# Mutating a minibinder against an NAD(P)H-dependent oxidoreductase

The target was an NAD(P)H-dependent oxidoreductase from Berkelbacteria bacterium.

Target sequence: MSSSLYIPVILGTIRPGRLSERVARLIYTELTKLSNIQTELIDIRALDFDFKNEGPSARMPKFSRQMWQMHGLIIVAPEYNHSYPGSLKMIMDTNLAEYRDKAVGLVGVSDGPWGGARLVENLINYTQTLGLKPLRTALYFPQAEKIIDPEGQLVNPNYLPRINRFFQDLILLAQTLAPIQKHASKIEAL

Starting binder sequence: MSEELREVLEQRPDVPPELIIRAFALPPVRREVVVSFILIGMDEMALEALEELEREERERRGERR

Here is the predicted structure of the unmutated complex.
Amino acid sequence: MSSSLYIPVILGTIRPGRLSERVARLIYTELTKLSNIQTELIDIRALDFDFKNEGPSARMPKFSRQMWQMHGLIIVAPEYNHSYPGSLKMIMDTNLAEYRDKAVGLVGVSDGPWGGARLVENLINYTQTLGLKPLRTALYFPQAEKIIDPEGQLVNPNYLPRINRFFQDLILLAQTLAPIQKHASKIEAL
Amino acid sequence: MSEELREVLEQRPDVPPELIIRAFALPPVRREVVVSFILIGMDEMALEALEELEREERERRGERR
């Protein structure tokens, strides 16, 4: 009964995207400061994904176990053509049942004047289809280099209350959903 | 008035309240874009984003200028 929540952070791009990586590492670091939260940084570039397969045929057992174990998820993604990266979709499409009733918080990274709005709206539709339960709000890092220095430190203190509110909303949603979540398939239960 | 709206007004009392109030009339995801610019002190970008997002909202609803 005193189990902590497991909320991994996905860095949702395979490009060497210094800004998205900087944002993902900040989110991960700040999340580790919270008691009773366990997290991992999942860089999709580092996953052993076979690009020539797709869907269930490309399933990666460790990633699937992480998705089964989670209570909530944070996705950090850059905006590509008003949407999220195709590589993120390919990775996420390897699972389905694992996502049912898990909370998700979305973090958009953008250099443009739109600030990632279309990216996040597209991710909301996609994550809902996967069975994830997205927060009604998102977190944005427009021009992330003005918010996070090269050493990964938050240089704009006005962002910390927004990050903490995002975490609290996600944690509350994950806690609310926990009674109906599944963490293994019925077939795989030993 | 929502707790979040009050917070932004208090953090940026130098920003015209009308800008912040207009941002909070946007759908939540889009609102956060404008609020993000306000919180990092990029008020001109916030206004530009607000006007673009308001225009797109009118176009989504089929409204004409």

All structures and binding outcomes here were computed predictions, not laboratory measurements.

## 1. p.Arg30Gln + p.Val33Ile + p.Met42Asn

These binder mutations were together predicted to reduce affinity. In the starting design, Arg30 formed a salt bridge with target Glu121, Val33 lay against target Gly115, Ala117 and Tyr140, and loop residue Met42 touched target Gln143 and Lys146. The variant could not be placed reliably on the target, and no single mutation could be blamed.

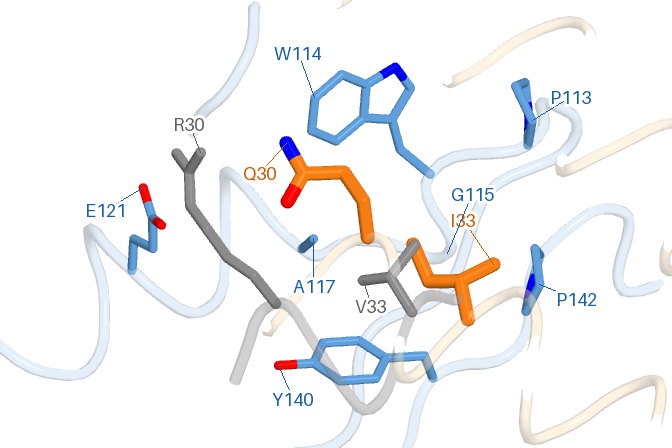
Binder mutations p.Val33Ile and p.Arg30Gln near target Ala117, Glu121 and Tyr140, with old side chains gray, new ones orange and target residues blue. These views use one predicted model apiece and draw its polar contacts as dashes; a bond that most other predictions lack is treated as absent in the text.

## 2. p.Val33Asn

When modelled, p.Val33Asn came out behind the running best, with no dependable binding geometry. The valine, on binder helix 3, had met a largely nonpolar patch around target Ala117 and Tyr140. Burying an amide there probably cost hydrogen bonds to water without replacing them.

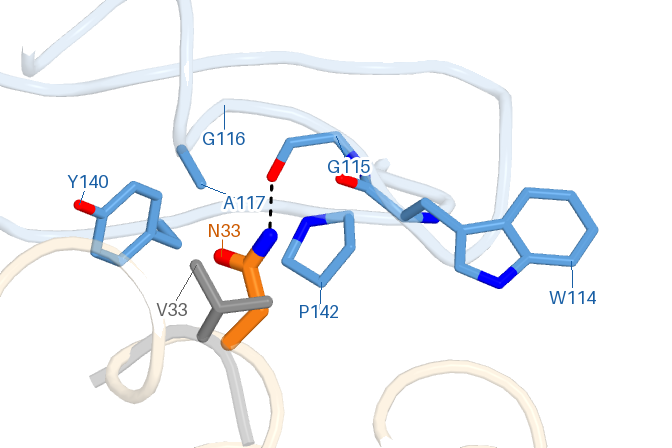
Binder p.Val33Asn beside target Gly115, Ala117 and Tyr140.

## 3. p.Leu47Lys

Versus the running best, p.Leu47Lys was predicted to bind better, and it was carried forward. Neither side chain at this helix 4 position made steady target contact. Elsewhere, binder Leu39 gained packing against target Asn158, and binder Arg30 no longer sat near the like charge of target Arg118. The benefit was presumably indirect, perhaps through reduced repulsion.

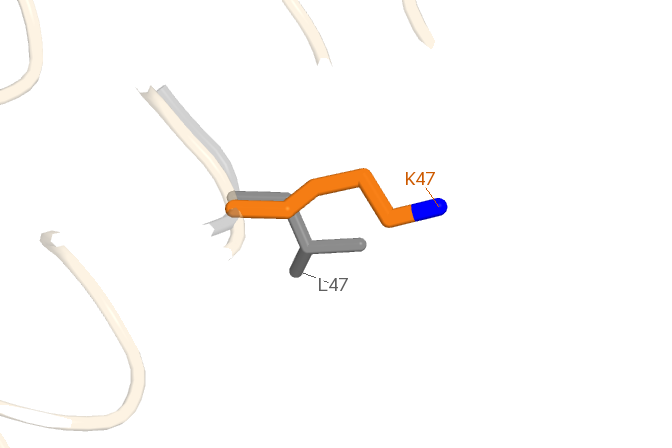
Binder p.Leu47Lys, with no target residue close enough to draw.

## 4. p.Phe37His

The computed comparison of p.Phe37His with the running best read worse. Phe37, on helix 3, had rested against target Gly115 and Pro142. Histidine kept the proline contact and hydrogen-bonded to the backbone of target Pro113. Binder Val29 gained packing but lost its backbone hydrogen bond to target Tyr140, salt bridges to target Arg162 and Arg165 disappeared, and binder Arg30 again approached target Arg118. The gains apparently did not cover these costs.

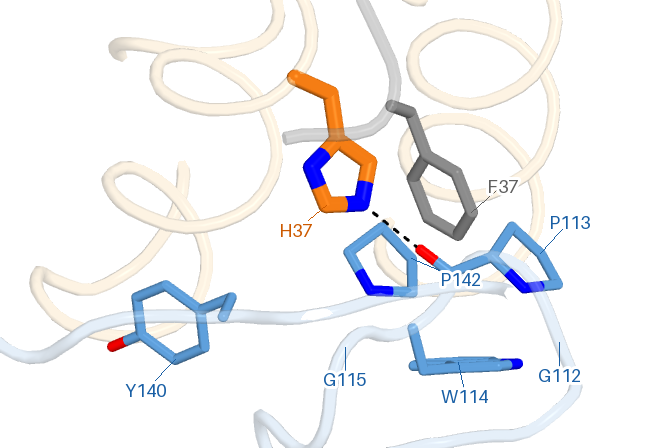
Binder p.Phe37His among target Pro113, Gly115 and Pro142.

## 5. p.Glu56Ile

With p.Glu56Ile, predicted binding was greatly diminished, and the binder's placement became uncertain. Glu56, on helix 4, had no steady target contact in the running best, so those contacts did not explain the drop. In the starting design, however, it had reached target Trp114 and Arg118, so its negative charge may still have mattered.

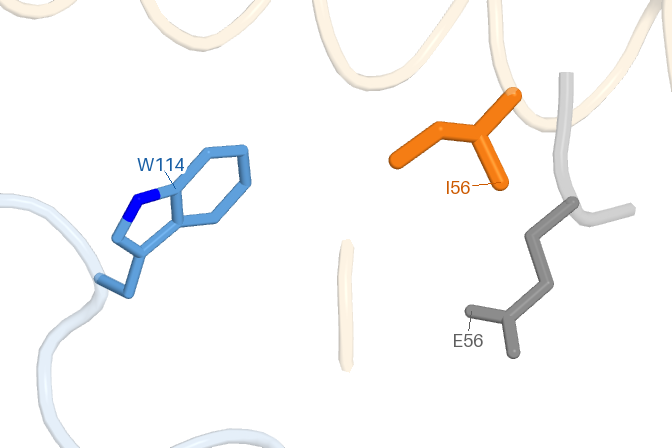
Binder p.Glu56Ile near target Trp114.

## 6. p.Glu4Arg + p.Val29Ile + p.Arg30Lys

The predicted verdict on this trio was sharply worsened binding, without a trustworthy complex. Glu4 and Arg30 had formed salt bridges with target Arg165 and Glu121, respectively, while Val29 touched target Val120. Reversing the charge at position 4 could have introduced repulsion, but the bulkier isoleucine or shorter lysine might also have contributed.

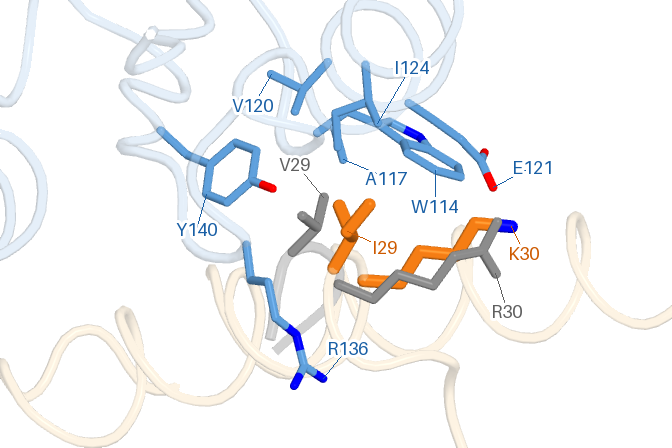
Binder p.Val29Ile and p.Arg30Lys near target Val120, Glu121 and Tyr140.

## 7. p.Glu4Gln

In the prediction, p.Glu4Gln finished behind the running best. This helix 1 residue still lay against target Arg165, but the salt bridge was gone. Because glutamine resembles glutamate in shape while lacking its charge, the result suggested that the charge itself had helped.

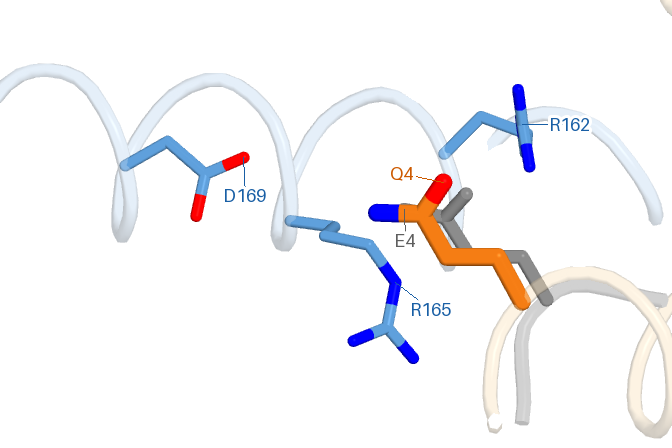
Binder p.Glu4Gln beside target Arg162, Arg165 and Asp169.

## 8. p.Gln11Ala + p.Val29Arg + p.Glu32Leu

Against the running best, this variant was expected to bind far worse, and no reliable arrangement emerged. Gln11 had touched target Asn158, Val29 had met target Val120, and Glu32 had contacted target Tyr140 while pairing with target Arg162. Putting a long, charged residue on a nonpolar patch and removing a salt bridge were both plausible causes.

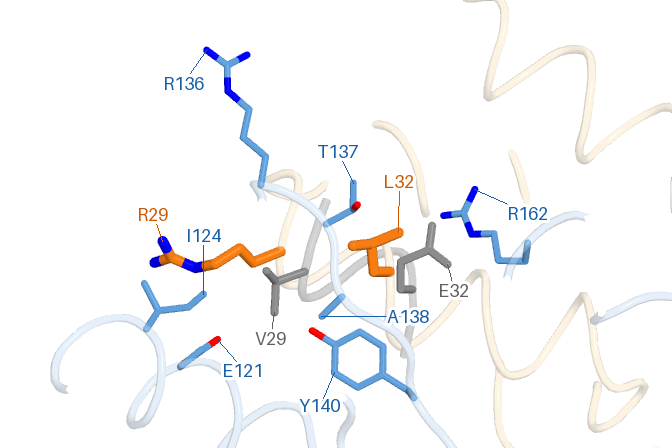
Binder p.Val29Arg and p.Glu32Leu near target Glu121, Tyr140 and Arg162.

## 9. p.Val33Ala

The computed result for p.Val33Ala was better, making it the running best. Alanine kept valine's contact with target Tyr140 but not with target Ala117, and the binder shifted. Binder Leu26 now reached target Trp114, and binder Val29 gained target Ala117 and Glu121, although salt bridges to target Arg162 and Arg165 were lost, as was binder Ser36's contact with target Pro142. Taken with the asparagine result, this suggested that a small, nonpolar residue let helix 3 settle more favorably.

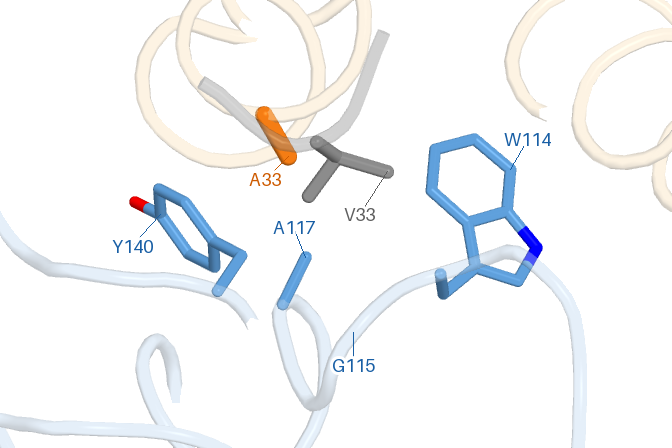
Binder p.Val33Ala facing target Trp114, Ala117 and Tyr140.

## 10. p.Glu32Leu + p.Phe37Met + p.Ile40Thr

Modelled binding was severely diminished by these mutations, leaving no credible placement. In the shifted running best, Glu32 hydrogen-bonded to target Tyr140 and the Ala138 backbone, Phe37 lay among target Trp114, Tyr140 and Pro142, and Ile40 met target Asn158, Tyr159 and Arg162. The variant gave up hydrogen-bond acceptors, an aromatic ring and nonpolar surface at once, so their costs could not be separated.

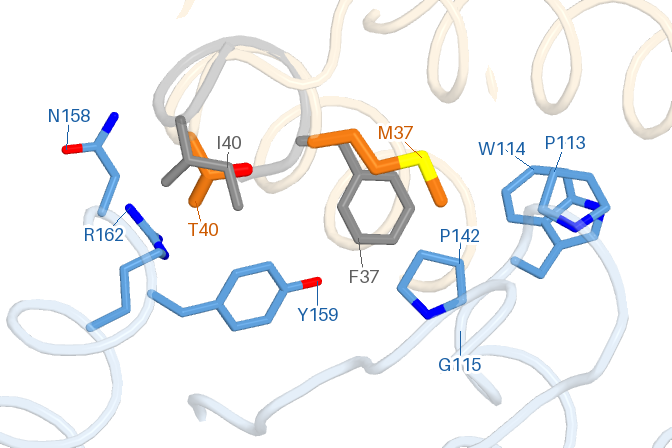
Binder p.Ile40Thr and p.Phe37Met, laid onto the earlier design's pose, near target Trp114, Pro142 and Tyr159.

## 11. p.Ala49Asn

The verdict for p.Ala49Asn was worsened predicted binding. Like alanine, asparagine at this helix 4 site touched target Pro113 and Trp114, and it added a hydrogen bond to the proline's backbone. Binder Leu53 gained contact with that tryptophan, but binder Leu26 lost it, and binder Met42 left target Ile147 and Tyr159. As with histidine at position 37, a new hydrogen bond seemed to cost more elsewhere than it offered.

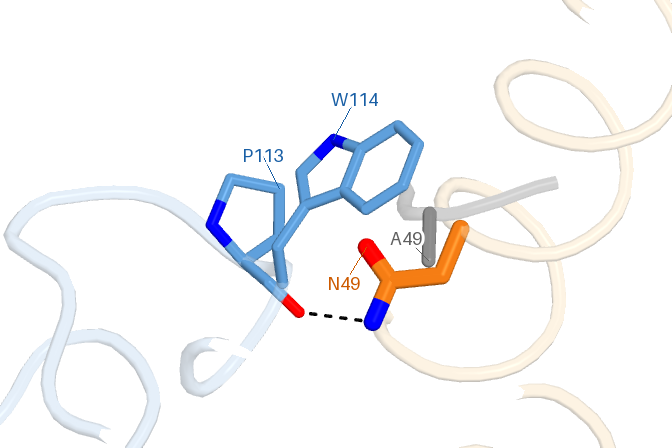
Binder p.Ala49Asn against target Pro113 and Trp114.

## 12. p.Leu39Phe

The mutation p.Leu39Phe was predicted to be strongly affinity-reducing. Leu39, on helix 3, had only grazed target Arg162, and the variant had no well-defined bound position. The ring may have been too bulky, but the contacts left so large a loss unexplained.

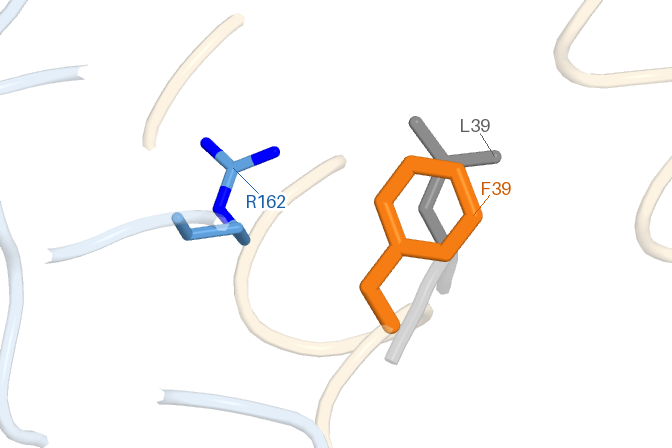
Binder p.Leu39Phe near target Arg162.

## 13. p.Ile40Val

Once modelled, p.Ile40Val came out ahead of the running best and replaced it. Valine retained the packing against target Asn158, Tyr159 and Arg162 and the backbone hydrogen bond to target Asn156, while adding another to Asn158. Binder Glu48 lost a hydrogen bond to target Gln143. Trimming one carbon may have let this end of helix 3 approach more closely.

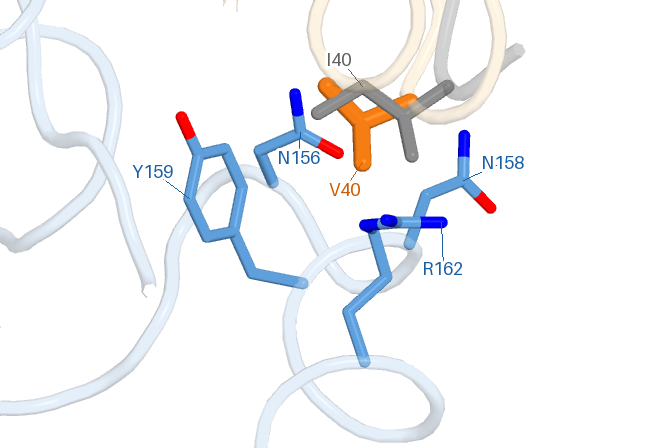
Binder p.Ile40Val among target Asn156, Asn158, Tyr159 and Arg162.

## 14. p.Glu32Gln + p.Val34Leu + p.Glu48Asp

Relative to the running best, this variant was predicted to bind better, and all three mutations were kept. Gln32 preserved glutamate's contacts with target Thr137, Ala138 and Tyr140 and added a hydrogen bond to the backbone of target Arg136, plausibly because an amide can donate as well as accept. Position 34 still touched target Trp114, and position 48 still touched target Pro113. No variant isolated the source of the gain.

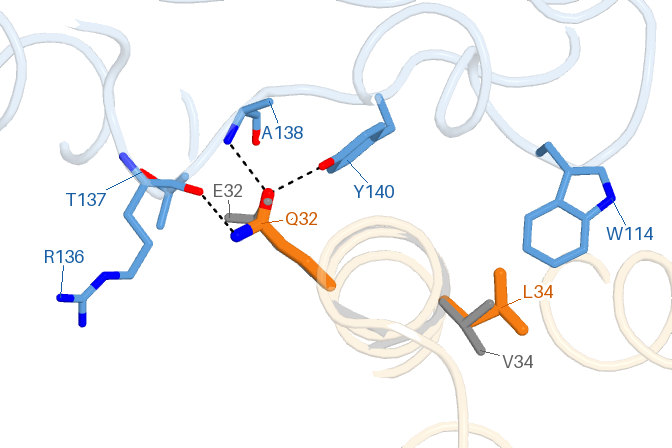
Binder p.Glu32Gln and p.Val34Leu near target Trp114, Arg136, Ala138 and Tyr140.

## 15. p.Gln32Tyr + p.Phe37Ser + p.Ala49Tyr

The computed comparison for this combination read far worse, with the complex left unresolved. It replaced Gln32's hydrogen-bonding amide, removed Phe37's ring from target Trp114, Tyr140 and Pro142, and put a large ring where Ala49 had fitted against target Pro113 and Trp114. Lost bonds, a cavity or crowding could each have been responsible.

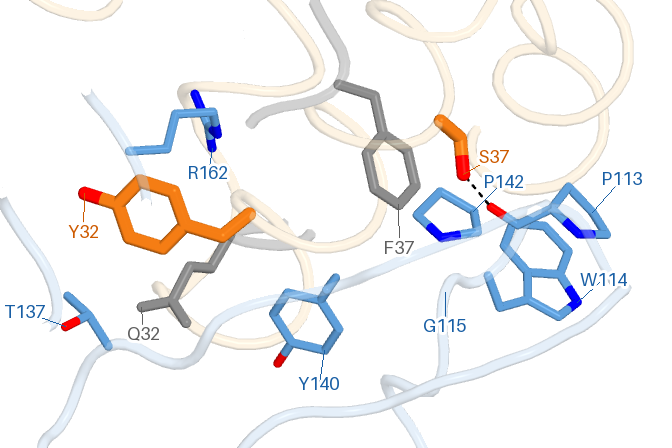
Binder p.Gln32Tyr and p.Phe37Ser near target Trp114, Thr137, Tyr140 and Pro142.

## 16. p.Ser36Gly

Predicted binding was essentially unaffected by p.Ser36Gly, which was not adopted. Serine, on helix 3, had only brushed target Tyr140 and Arg162, and glycine still brushed the latter. The side chain apparently contributed little.

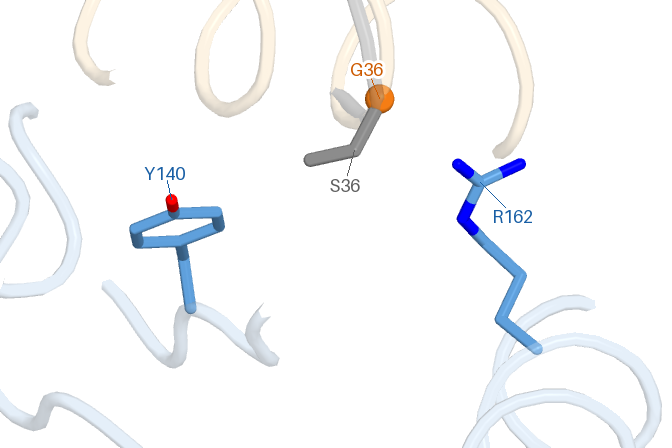
Binder p.Ser36Gly near target Tyr140 and Arg162.

## 17. p.Arg30Gln

The modelled binding verdict for p.Arg30Gln was roughly steady, so arginine stayed. Arg30 had contacted target Trp114, Arg118 and Glu121, forming a salt bridge with the last. Glutamine kept only the tryptophan contact, suggesting that this bridge was dispensable here, perhaps because nearby Arg118 offset its attraction.

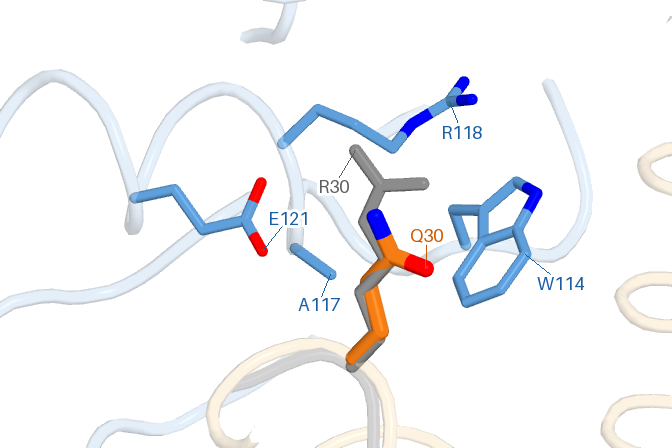
Binder p.Arg30Gln beside target Trp114, Arg118 and Glu121.

## The final design and what the target favored

The overall best was variant 14, carrying p.Glu32Gln + p.Val33Ala + p.Val34Leu + p.Ile40Val + p.Leu47Lys + p.Glu48Asp. It was predicted to bind far better than the start, with a confidently modelled interface.

Final binder sequence: MSEELREVLEQRPDVPPELIIRAFALPPVRRQALVSFILVGMDEMAKDALEELEREERERRGERR

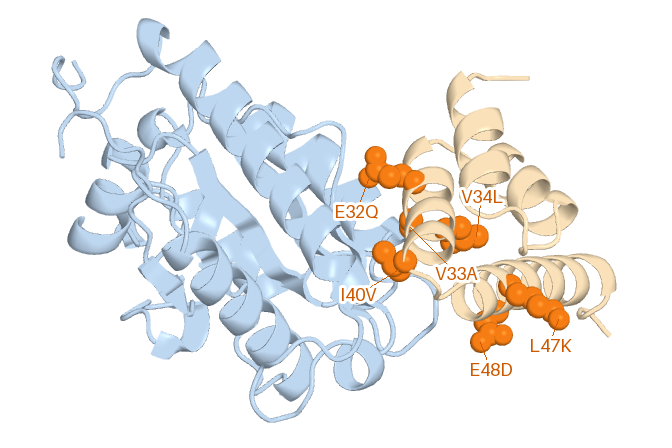
The whole final complex, with the target pale blue, the binder pale orange and side chains that differ from the start as orange spheres.

The predictions favored a mostly nonpolar face on binder helix 3: valine at 29 against target Ala117 and Val120, a small alanine at 33 against target Tyr140, phenylalanine at 37 among target Trp114, Tyr140 and Pro142, and a compact valine at 40 beside target Tyr159. They also favored a hydrogen-bonding side chain at 32, where glutamine reached the target backbone at Arg136 and Ala138.

Around this core, binder Leu26, Leu34, Met45 and Ala49 covered the target's Pro113–Trp114 loop, and binder Met42 met target Ile147 and Tyr159. Binder Glu52, never varied, hydrogen-bonded to target Trp114 and paired with target Arg118. Away from the interface, lysine was preferred to leucine at 47.

The predictions argued against asparagine at binder positions 33 or 49, histidine at 37, phenylalanine at 39 and isoleucine at 56, and against removing the charge at 4, at least before the binder shifted. Extra hydrogen bonds accompanied better predicted binding only when the surrounding packing and most existing polar contacts survived.